The starting design is an 87-residue minibinder that rests its second and third helices against a carrier domain-containing protein from Streptomyces.

Target: MTAPPSRTPTSTADQPHISRTWPHIKTPGGTVTDNLAAQSPSTSGDAEAAAEVVRRIWAQVLEVSPDSVDVHHSDFFEMGGYSLLALQAIGRILAEYGVDEVEAVEWEGELLNRLFENATPMTQAEFLAEKGCGTPSAANSTHV

Starting design: SYLELYERLIEKAREEMGPEGAAELVASLRFVKRRYGKRRFKEIAKLLLKNEVKYYRAQGRKIGMSDEEIERTLEAIKRIQEFLENN

Predicted complex (target, then binder):
């Protein structure tokens, strides 16, 4: 009945998606408040597209249904995430956008810091949109 | 020295949280060492420790920890954070 207290690595038991493929979002609220010029939904669209990527990856890493991940309200840690899973999820996200290794190292720190500040998929997605990422390019052709 | 900081941090984590309680943090610190190198190890390790606090506050009860165990764990992480700040 009592689960093992160490953060059960359930995510890795059947789920090899720790392994690494992912990548890019927008500003804290600023982007969505660009209601004047950027009210074309394209800026919101980038964050929405990125949020769906983050949702799907979090679901894979955390071994939950994607439907159980709310991009605005789900908290990575409330869903069972811990520090190593966070790094793995971030790495997979950056690889999805084909971010090269040098930039990935830089962005990983920023995404980890933002996760601490607000652990929702949308906060991750906002950083990606800020970097110009939304819908992933097909299969890493973005590193041109 | 860099090797000394990494090894001392690992030892500190195990002392404060026990070998089993620290296992995932130790694995994370090893990954951080390998990926970010000596220059960025301390910076990223600090961020990891902040996220560990969030994990235990969110998950401690769900994985069967009493409130007292959670509080002790958060205090242990605080001491690890202080160790890292001072070294």
């Amino acid at each position: 009945m009592t689960a093992p207290p160490s953060r059960t690595p359930t995510s890795t038991a059947d789920q090899p998606h720790i392994s690494r493929t992912w990548p890019h979002i927008k500003t804290p609220g600023g982007t969505v408040t660009d209601n004047l010029a950027a009210q074309s939904p394209s800026t919101s669209g980038d964050a929405e597209a990125a949020a769906e990527v983050v949702r799907r990856i979090w679901a894979q890493v955390l071994e939950v249904s994607p439907d159980s991940v709310d991009v605005h309200h789900s908290d990575f840690f409330e869903m069972g995430g811990y520090s190593l899973l966070a790094l793995q999820a971030i790495g997979r996200i950056l690889a999805e956008y084909g971010v090269d290794e040098v930039e990935a190292v830089e962005w990983e720190g920023e995404l980890l810091n933002r996760l601490f500040e607000n652990a929702t998929p949308m906060t991750q997605a906002e950083f990606l949109a800020e970097k110009g990422c939304g819908t992933p390019s097909a299969a890493n052709s973005t590193h041109v | 020295s860099y090797l000394e900081l990494y090894e001392r941090l690992i030892e500190k984590a195990r002392e404060e949280m026990g070998p089993e309680g620290a296992a995932e943090l130790v694995a994370s610190l090893r990954f951080v060492k390998r990926r970010y190198g000596k220059r960025r190890f301390k910076e990223i390790a600090k961020l990891l420790l902040k996220n560990e606090v969030k994990y235990y506050r969110a998950q401690g009860r769900k994985i069967g920890m009493s409130d007292e165990e959670i509080e002790r764990t958060l205090e242990a992480i605080k001491r690890i954070q202080e160790f890292l700040e001072n070294n």

The binder's second helix meets target Leu84, Leu87, Val105 and Glu108. Its third runs past target Leu112, Phe116 and Ser83 toward Phe77, Glu78 and the adjoining loop. All structures and binding changes here are computed, not measured. Each mutant is built on and compared with the template, the best design so far.

## Positions 62 and 63

What happens on mutating binder lysine 62 to glutamate and isoleucine 63 to serine?

Predicted affinity falls sharply, and the starting design remains the template. Lys62's hydrogen bond to the target's Glu78 backbone disappears, as does Ile63's contact with target Pro5, and the binder shifts. A negative charge near Glu78 may be repelled, though either mutation could be responsible.

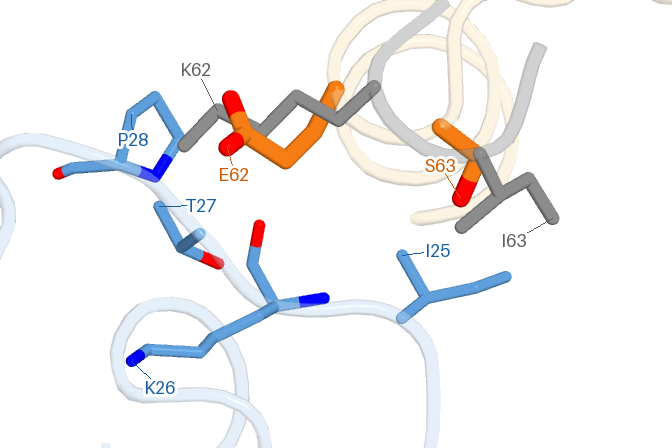
Lysine 62 to glutamate and isoleucine 63 to serine near target Ile25, with old side chains gray, new ones orange and target residues blue. Here and below, any dashes link polar atoms that lie close in one sampled model; only those that persist from model to model count as bonds in the text.

## Positions 32 and 59

How does the binder fare with valine 32 to leucine and glutamine 59 to tyrosine?

It is predicted to bind far worse. Leu32 makes fuller contact with target Leu87, but Tyr59 exchanges glutamine's hydrogen bonds to the target's Phe77 and Glu78 backbone for one to Asp75. The binder moves, suggesting that a rigid ring cannot stand in for the slender amide.

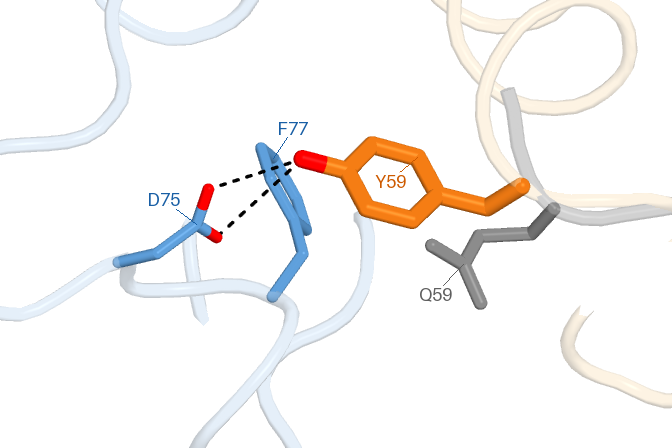
Glutamine 59 to tyrosine, with target Asp75 and Phe77.

## Position 44

Does changing binder isoleucine 44 to valine matter?

Predicted binding is about the same, so the template stays. Isoleucine only grazes target Gly109 and Leu112, and valine, one carbon smaller, grazes just Leu112. There seems to be little packing here to lose.

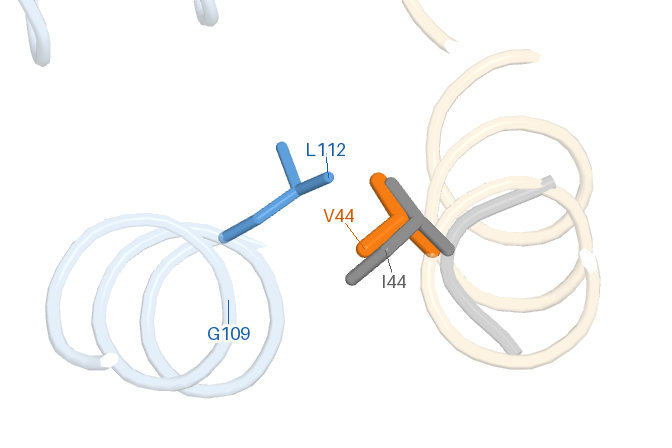
Isoleucine 44 to valine beside target Gly109 and Leu112.

## Positions 25 and 27

What comes of mutating binder leucine 25 to glutamine and alanine 27 to isoleucine?

The pair is expected to hurt binding. Position 25 loses its faint contact with target Arg7, while Ile27 merely brushes target Leu84, as alanine does. These small differences do not explain the decline.

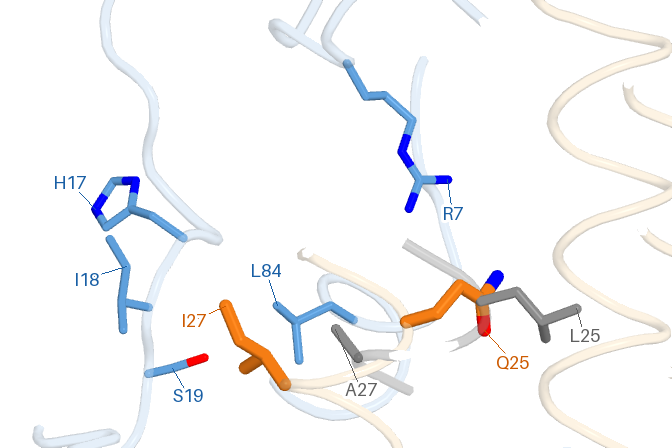
Leucine 25 to glutamine and alanine 27 to isoleucine, with target Arg7 and Leu84.

## Position 58

What if binder alanine 58 changes to leucine?

Predicted binding is much weaker. Alanine's methyl group nestles against target Phe77 and Glu78, whereas leucine finds no lasting partner. The binder shifts, and its Asn51 and Lys62 lose hydrogen bonds to the target backbone. The likely reason is that the helix lies too close here to admit a larger side chain.

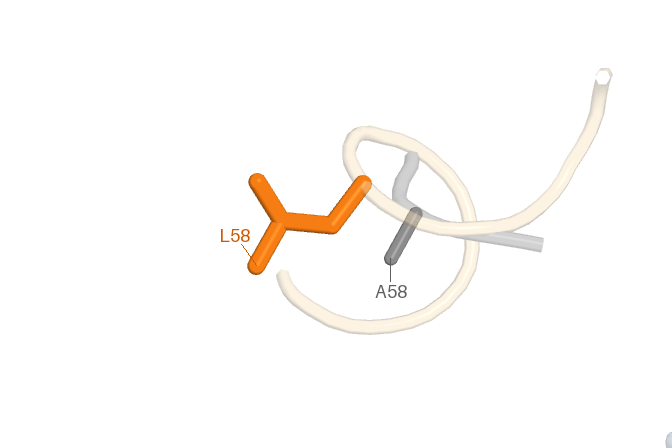
Alanine 58 to leucine, with no target residue near enough to draw.

## Positions 47 and 55

What is the effect of leucine 47 to arginine with tyrosine 55 to phenylalanine in the binder?

Predicted affinity falls steeply. The binder adopts a different placement: position 47 leaves target Gly109, Leu112 and Asn113 for Glu78 and Met79, and the ring at 55 keeps target Tyr82 but trades Arg7 and Gly81 for Leu84. A charge may be hard to bury where Leu47 sits, but the lost hydroxyl could also matter.

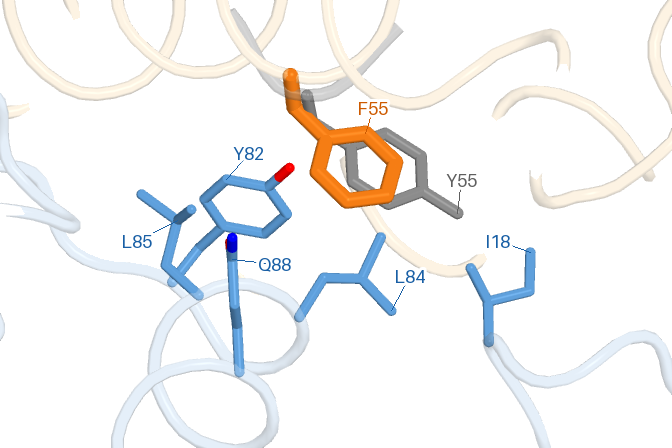
Tyrosine 55 to phenylalanine near target Tyr82 and Leu84.

## Position 24

How does binder glutamate 24 to glutamine turn out?

It is predicted to strengthen binding, and this mutant becomes the template. Glutamine stays against target Tyr82 and gives up contact with Arg7. A neutral amide may suit this generally acidic target better than a carboxylate, though the contacts offer no clear explanation.

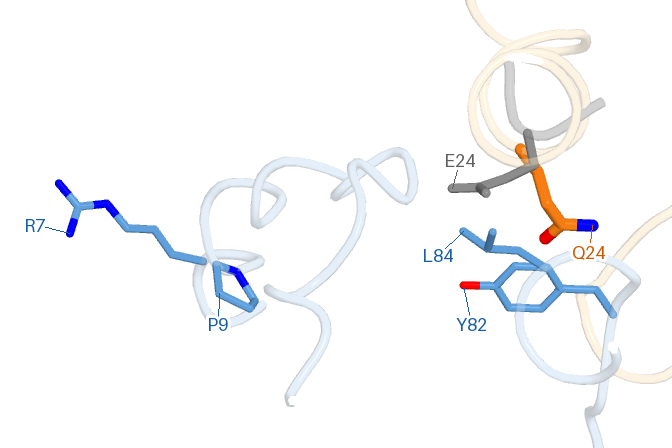
Glutamate 24 to glutamine, with target Arg7 and Tyr82.

## Positions 50 and 52

What follows from changing binder lysine 50 to glycine and glutamate 52 to serine?

The mutant is predicted to bind much worse. Gly50 loses most of lysine's contact with target Phe116. Ser52 still hydrogen-bonds to target Ser83, but without the backbone bonds that Glu52 has in the template. Glycine also tends to loosen helices, so both mutations may contribute.

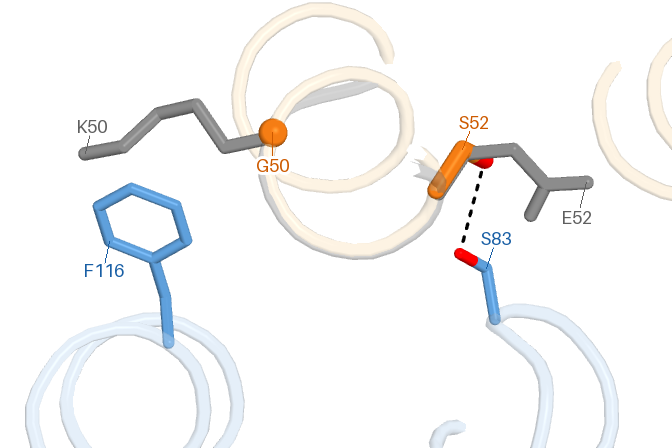
Lysine 50 to glycine and glutamate 52 to serine, with target Phe116 and Ser83.

## Positions 40 and 51

What about arginine 40 to tryptophan and asparagine 51 to leucine in the binder?

Predicted affinity rises, and both mutations join Gln24 in the template. Each gives up hydrogen bonding to the target backbone. Trp40 stays on target Val105, while Leu51 lies against target Phe77, Leu115 and Phe116. As the binder resettles, it gains packing on target Leu87 and Leu112. Leucine plausibly suits its nonpolar neighbors better than an amide does, but the gain belongs to the pair.

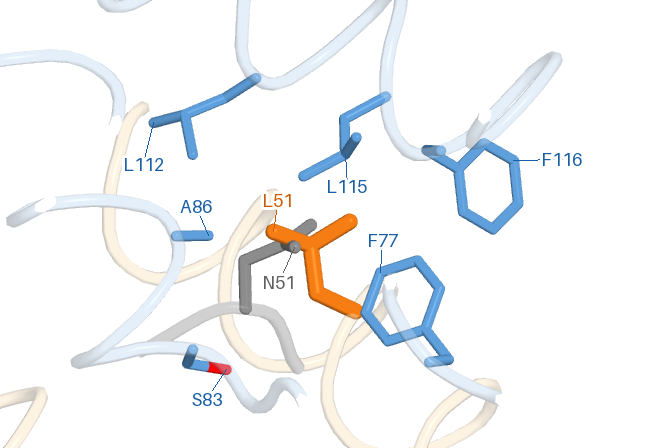
Asparagine 51 to leucine among target Phe77, Leu115 and Phe116.

## Positions 31 and 50

Where do binder phenylalanine 31 to leucine and lysine 50 to isoleucine lead?

Predicted affinity holds level, and neither is kept. Leu31 covers target Leu84 and Leu87 as the ring does, and Ile50 takes over lysine's contact with target Phe116. Other hydrocarbon shapes apparently serve here, with some rearrangement nearby.

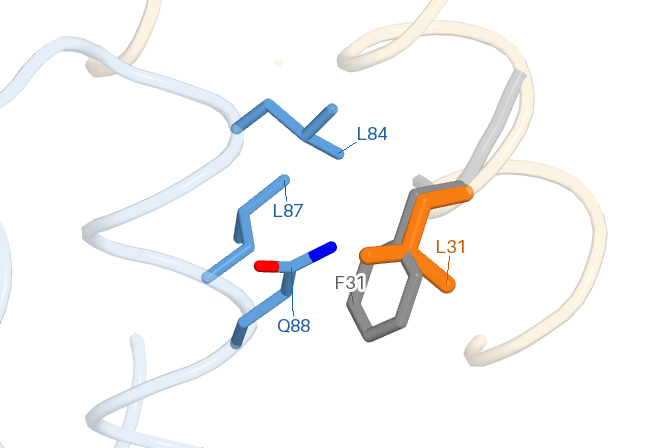
Phenylalanine 31 to leucine beside target Leu84 and Leu87.

## Positions 24 and 58

How does the binder respond to glutamine 24 to asparagine plus alanine 58 to leucine?

Together they are predicted to weaken binding greatly. Asn24 retains target Tyr82, but Leu58 loses target Phe77 and scarcely reaches Glu78. Since leucine at 58 also does badly alone, crowding there is the likelier cause.

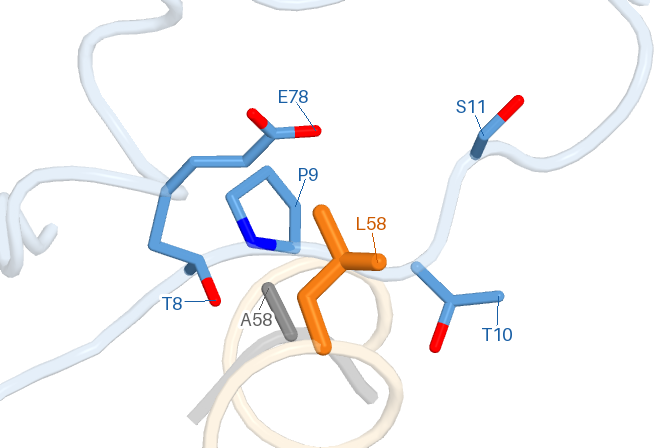
Alanine 58 to leucine, with target Pro9 and Glu78.

## Positions 24 and 36

What do binder glutamine 24 to tryptophan and tyrosine 36 to phenylalanine do?

Predicted binding is weaker. Trp24 keeps target Tyr82 and adds Arg7. Phe36 remains on target Val105 and Glu108, but loses Leu87 and, lacking a hydroxyl, the hydrogen bond to Glu108. Binder Ser28 and Phe31 also lose packing on target Leu84. Either the missing bond or the bulk at 24 could unsettle this helix.

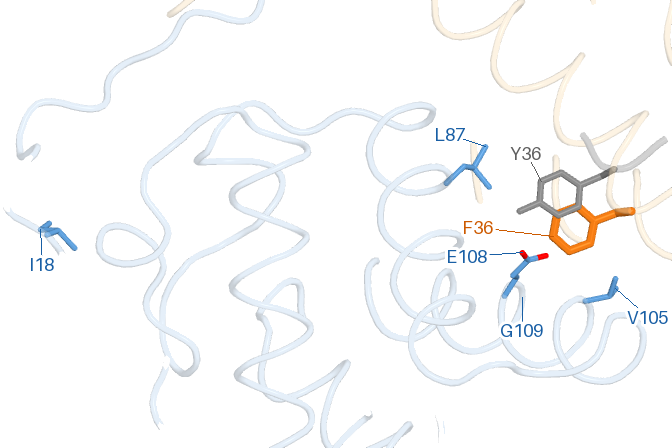
Tyrosine 36 to phenylalanine, with target Leu87, Val105 and Glu108.

## Position 27

Does binder alanine 27 to valine make a difference?

Predicted affinity hardly moves, so alanine stays. Both residues only skim target Leu84, which suggests that this position lies at the edge of the interface.

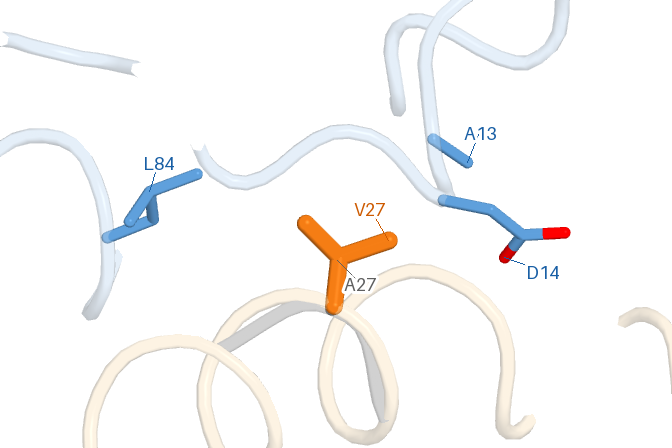
Alanine 27 to valine near target Leu84.

## Position 40

What happens when binder tryptophan 40 changes to isoleucine?

The mutant is predicted to bind about as well, and the template keeps tryptophan. Either side chain reaches from the binder's loop to target Val105. The large ring therefore seems dispensable when a smaller nonpolar group can make that contact.

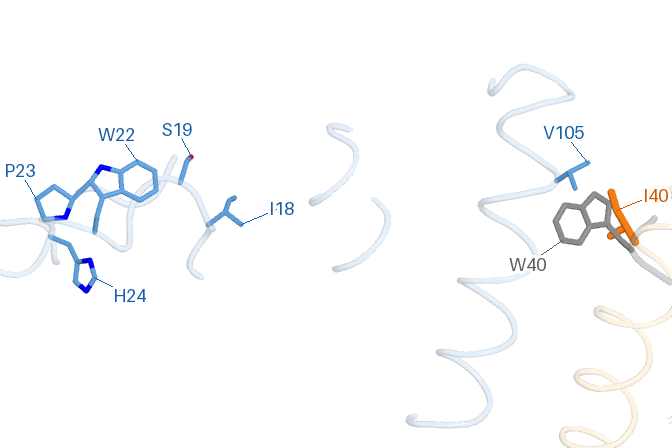
Tryptophan 40 to isoleucine, with target Trp22 and Val105.

## Position 32

And binder valine 32 to glutamine?

Predicted binding is essentially unchanged, and valine is retained. Its glancing contact with target Leu87 disappears, and glutamine forms no stable replacement. That contact probably contributes little.

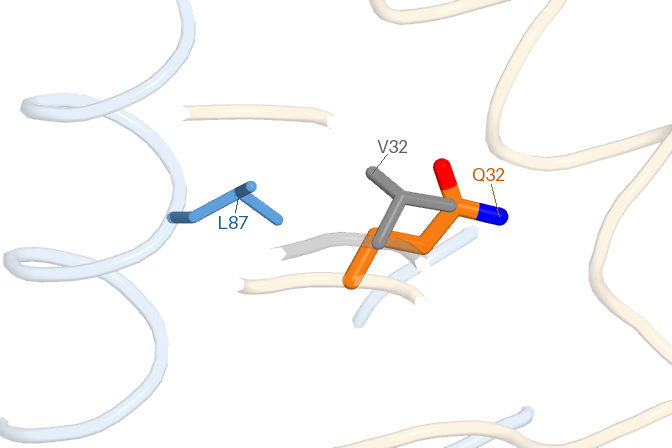
Valine 32 to glutamine near target Leu87.

## Positions 44 and 48

What results from binder isoleucine 44 to phenylalanine with leucine 48 to valine?

Predicted binding is stronger, and both mutations enter the template. Where Ile44 meets only target Leu112, Phe44 spreads across Val105, Glu108, Gly109 and Leu112. Val48 withdraws from target Leu87 and Leu112 but still touches Ser83. Having no side chain, target Gly109 may leave a hollow for the ring, and the smaller valine a helical turn away may make room. Neither mutation is tested alone.

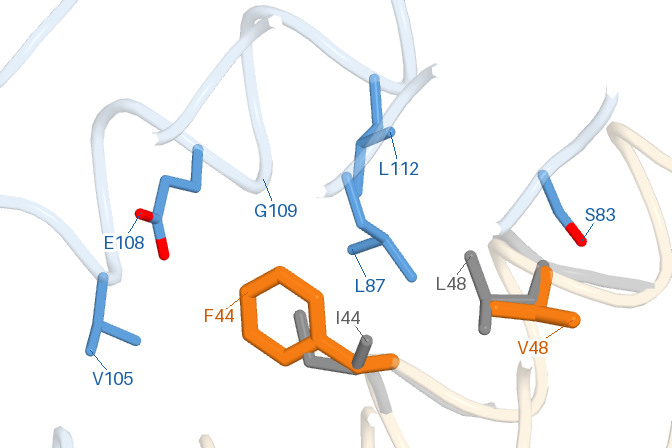
Isoleucine 44 to phenylalanine and leucine 48 to valine, with target Ser83, Val105, Gly109 and Leu112.

## Positions 24 and 39

How do glutamine 24 to arginine and arginine 39 to glutamate affect the binder?

They are expected neither to help nor to hurt, and are not carried forward. Arg24 leans on target Tyr82 just as glutamine does. Loop position 39 has no regular partner with either charge, which may be why the reversal is tolerated.

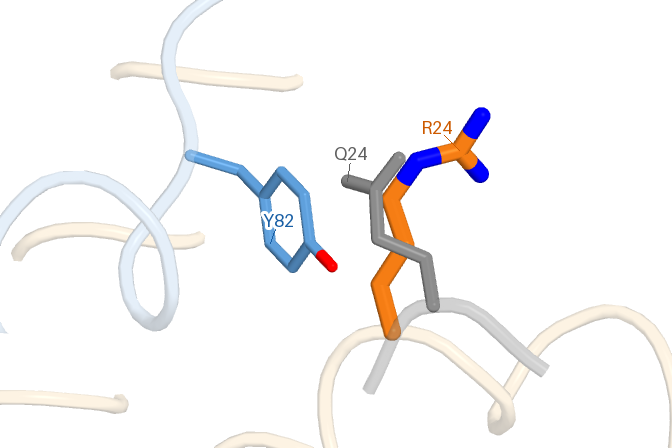
Glutamine 24 to arginine beside target Tyr82.

## Position 27 again

What does binder alanine 27 to phenylalanine bring?

Predicted affinity stays about the same, and the template stands. Even this large ring makes only light contact with target Tyr82 and Leu84, consistent with a peripheral position where bulk adds little.

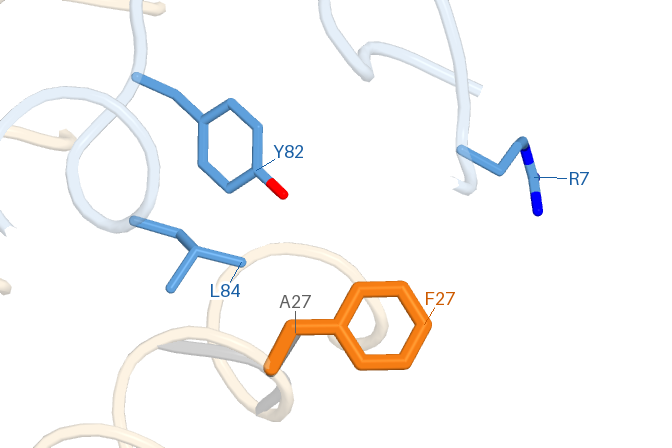
Alanine 27 to phenylalanine, with target Tyr82 and Leu84.

## What the target wants

The best design overall combines glutamate 24 to glutamine, arginine 40 to tryptophan, isoleucine 44 to phenylalanine, leucine 48 to valine and asparagine 51 to leucine. It is predicted to bind far better than the starting design, and its interface is modelled with confidence.

Final design: SYLELYERLIEKAREEMGPEGAAQLVASLRFVKRRYGKRWFKEFAKLVLKLEVKYYRAQGRKIGMSDEEIERTLEAIKRIQEFLENN

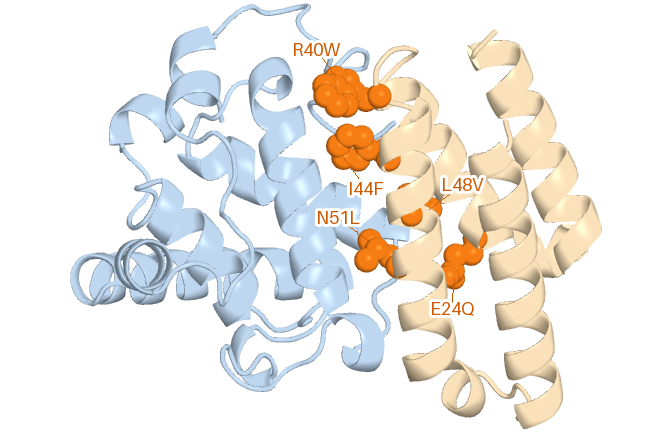
The final complex, with the target pale blue, the binder pale orange and the mutated side chains as orange spheres.

The predictions favor a nonpolar center on the binder: Phe44 over target Gly109 and Leu112, paired with the smaller Val48, and Leu51 against target Phe77 and Phe116. Tryptophan or isoleucine at 40 can cover target Val105, and phenylalanine or leucine at 31 can cover target Leu84 and Leu87. Beside target Tyr82, glutamine at 24 is preferred to glutamate, and arginine appears acceptable.

They also favor keeping the surrounding polar links, from binder Tyr36 to target Glu108, binder Glu52 to target Ser83, and binder Gln59 and Lys62 to the target backbone around Glu78, although this evidence comes from paired mutations. Binder positions 27, 32 and 39 show little sign of offering gains. The clearest thing to avoid is bulk at binder position 58, where alanine fits closely. Arginine at 47, glycine at 50 and glutamate at 62 are also suspect, since each appears in a pair with much weaker predicted binding.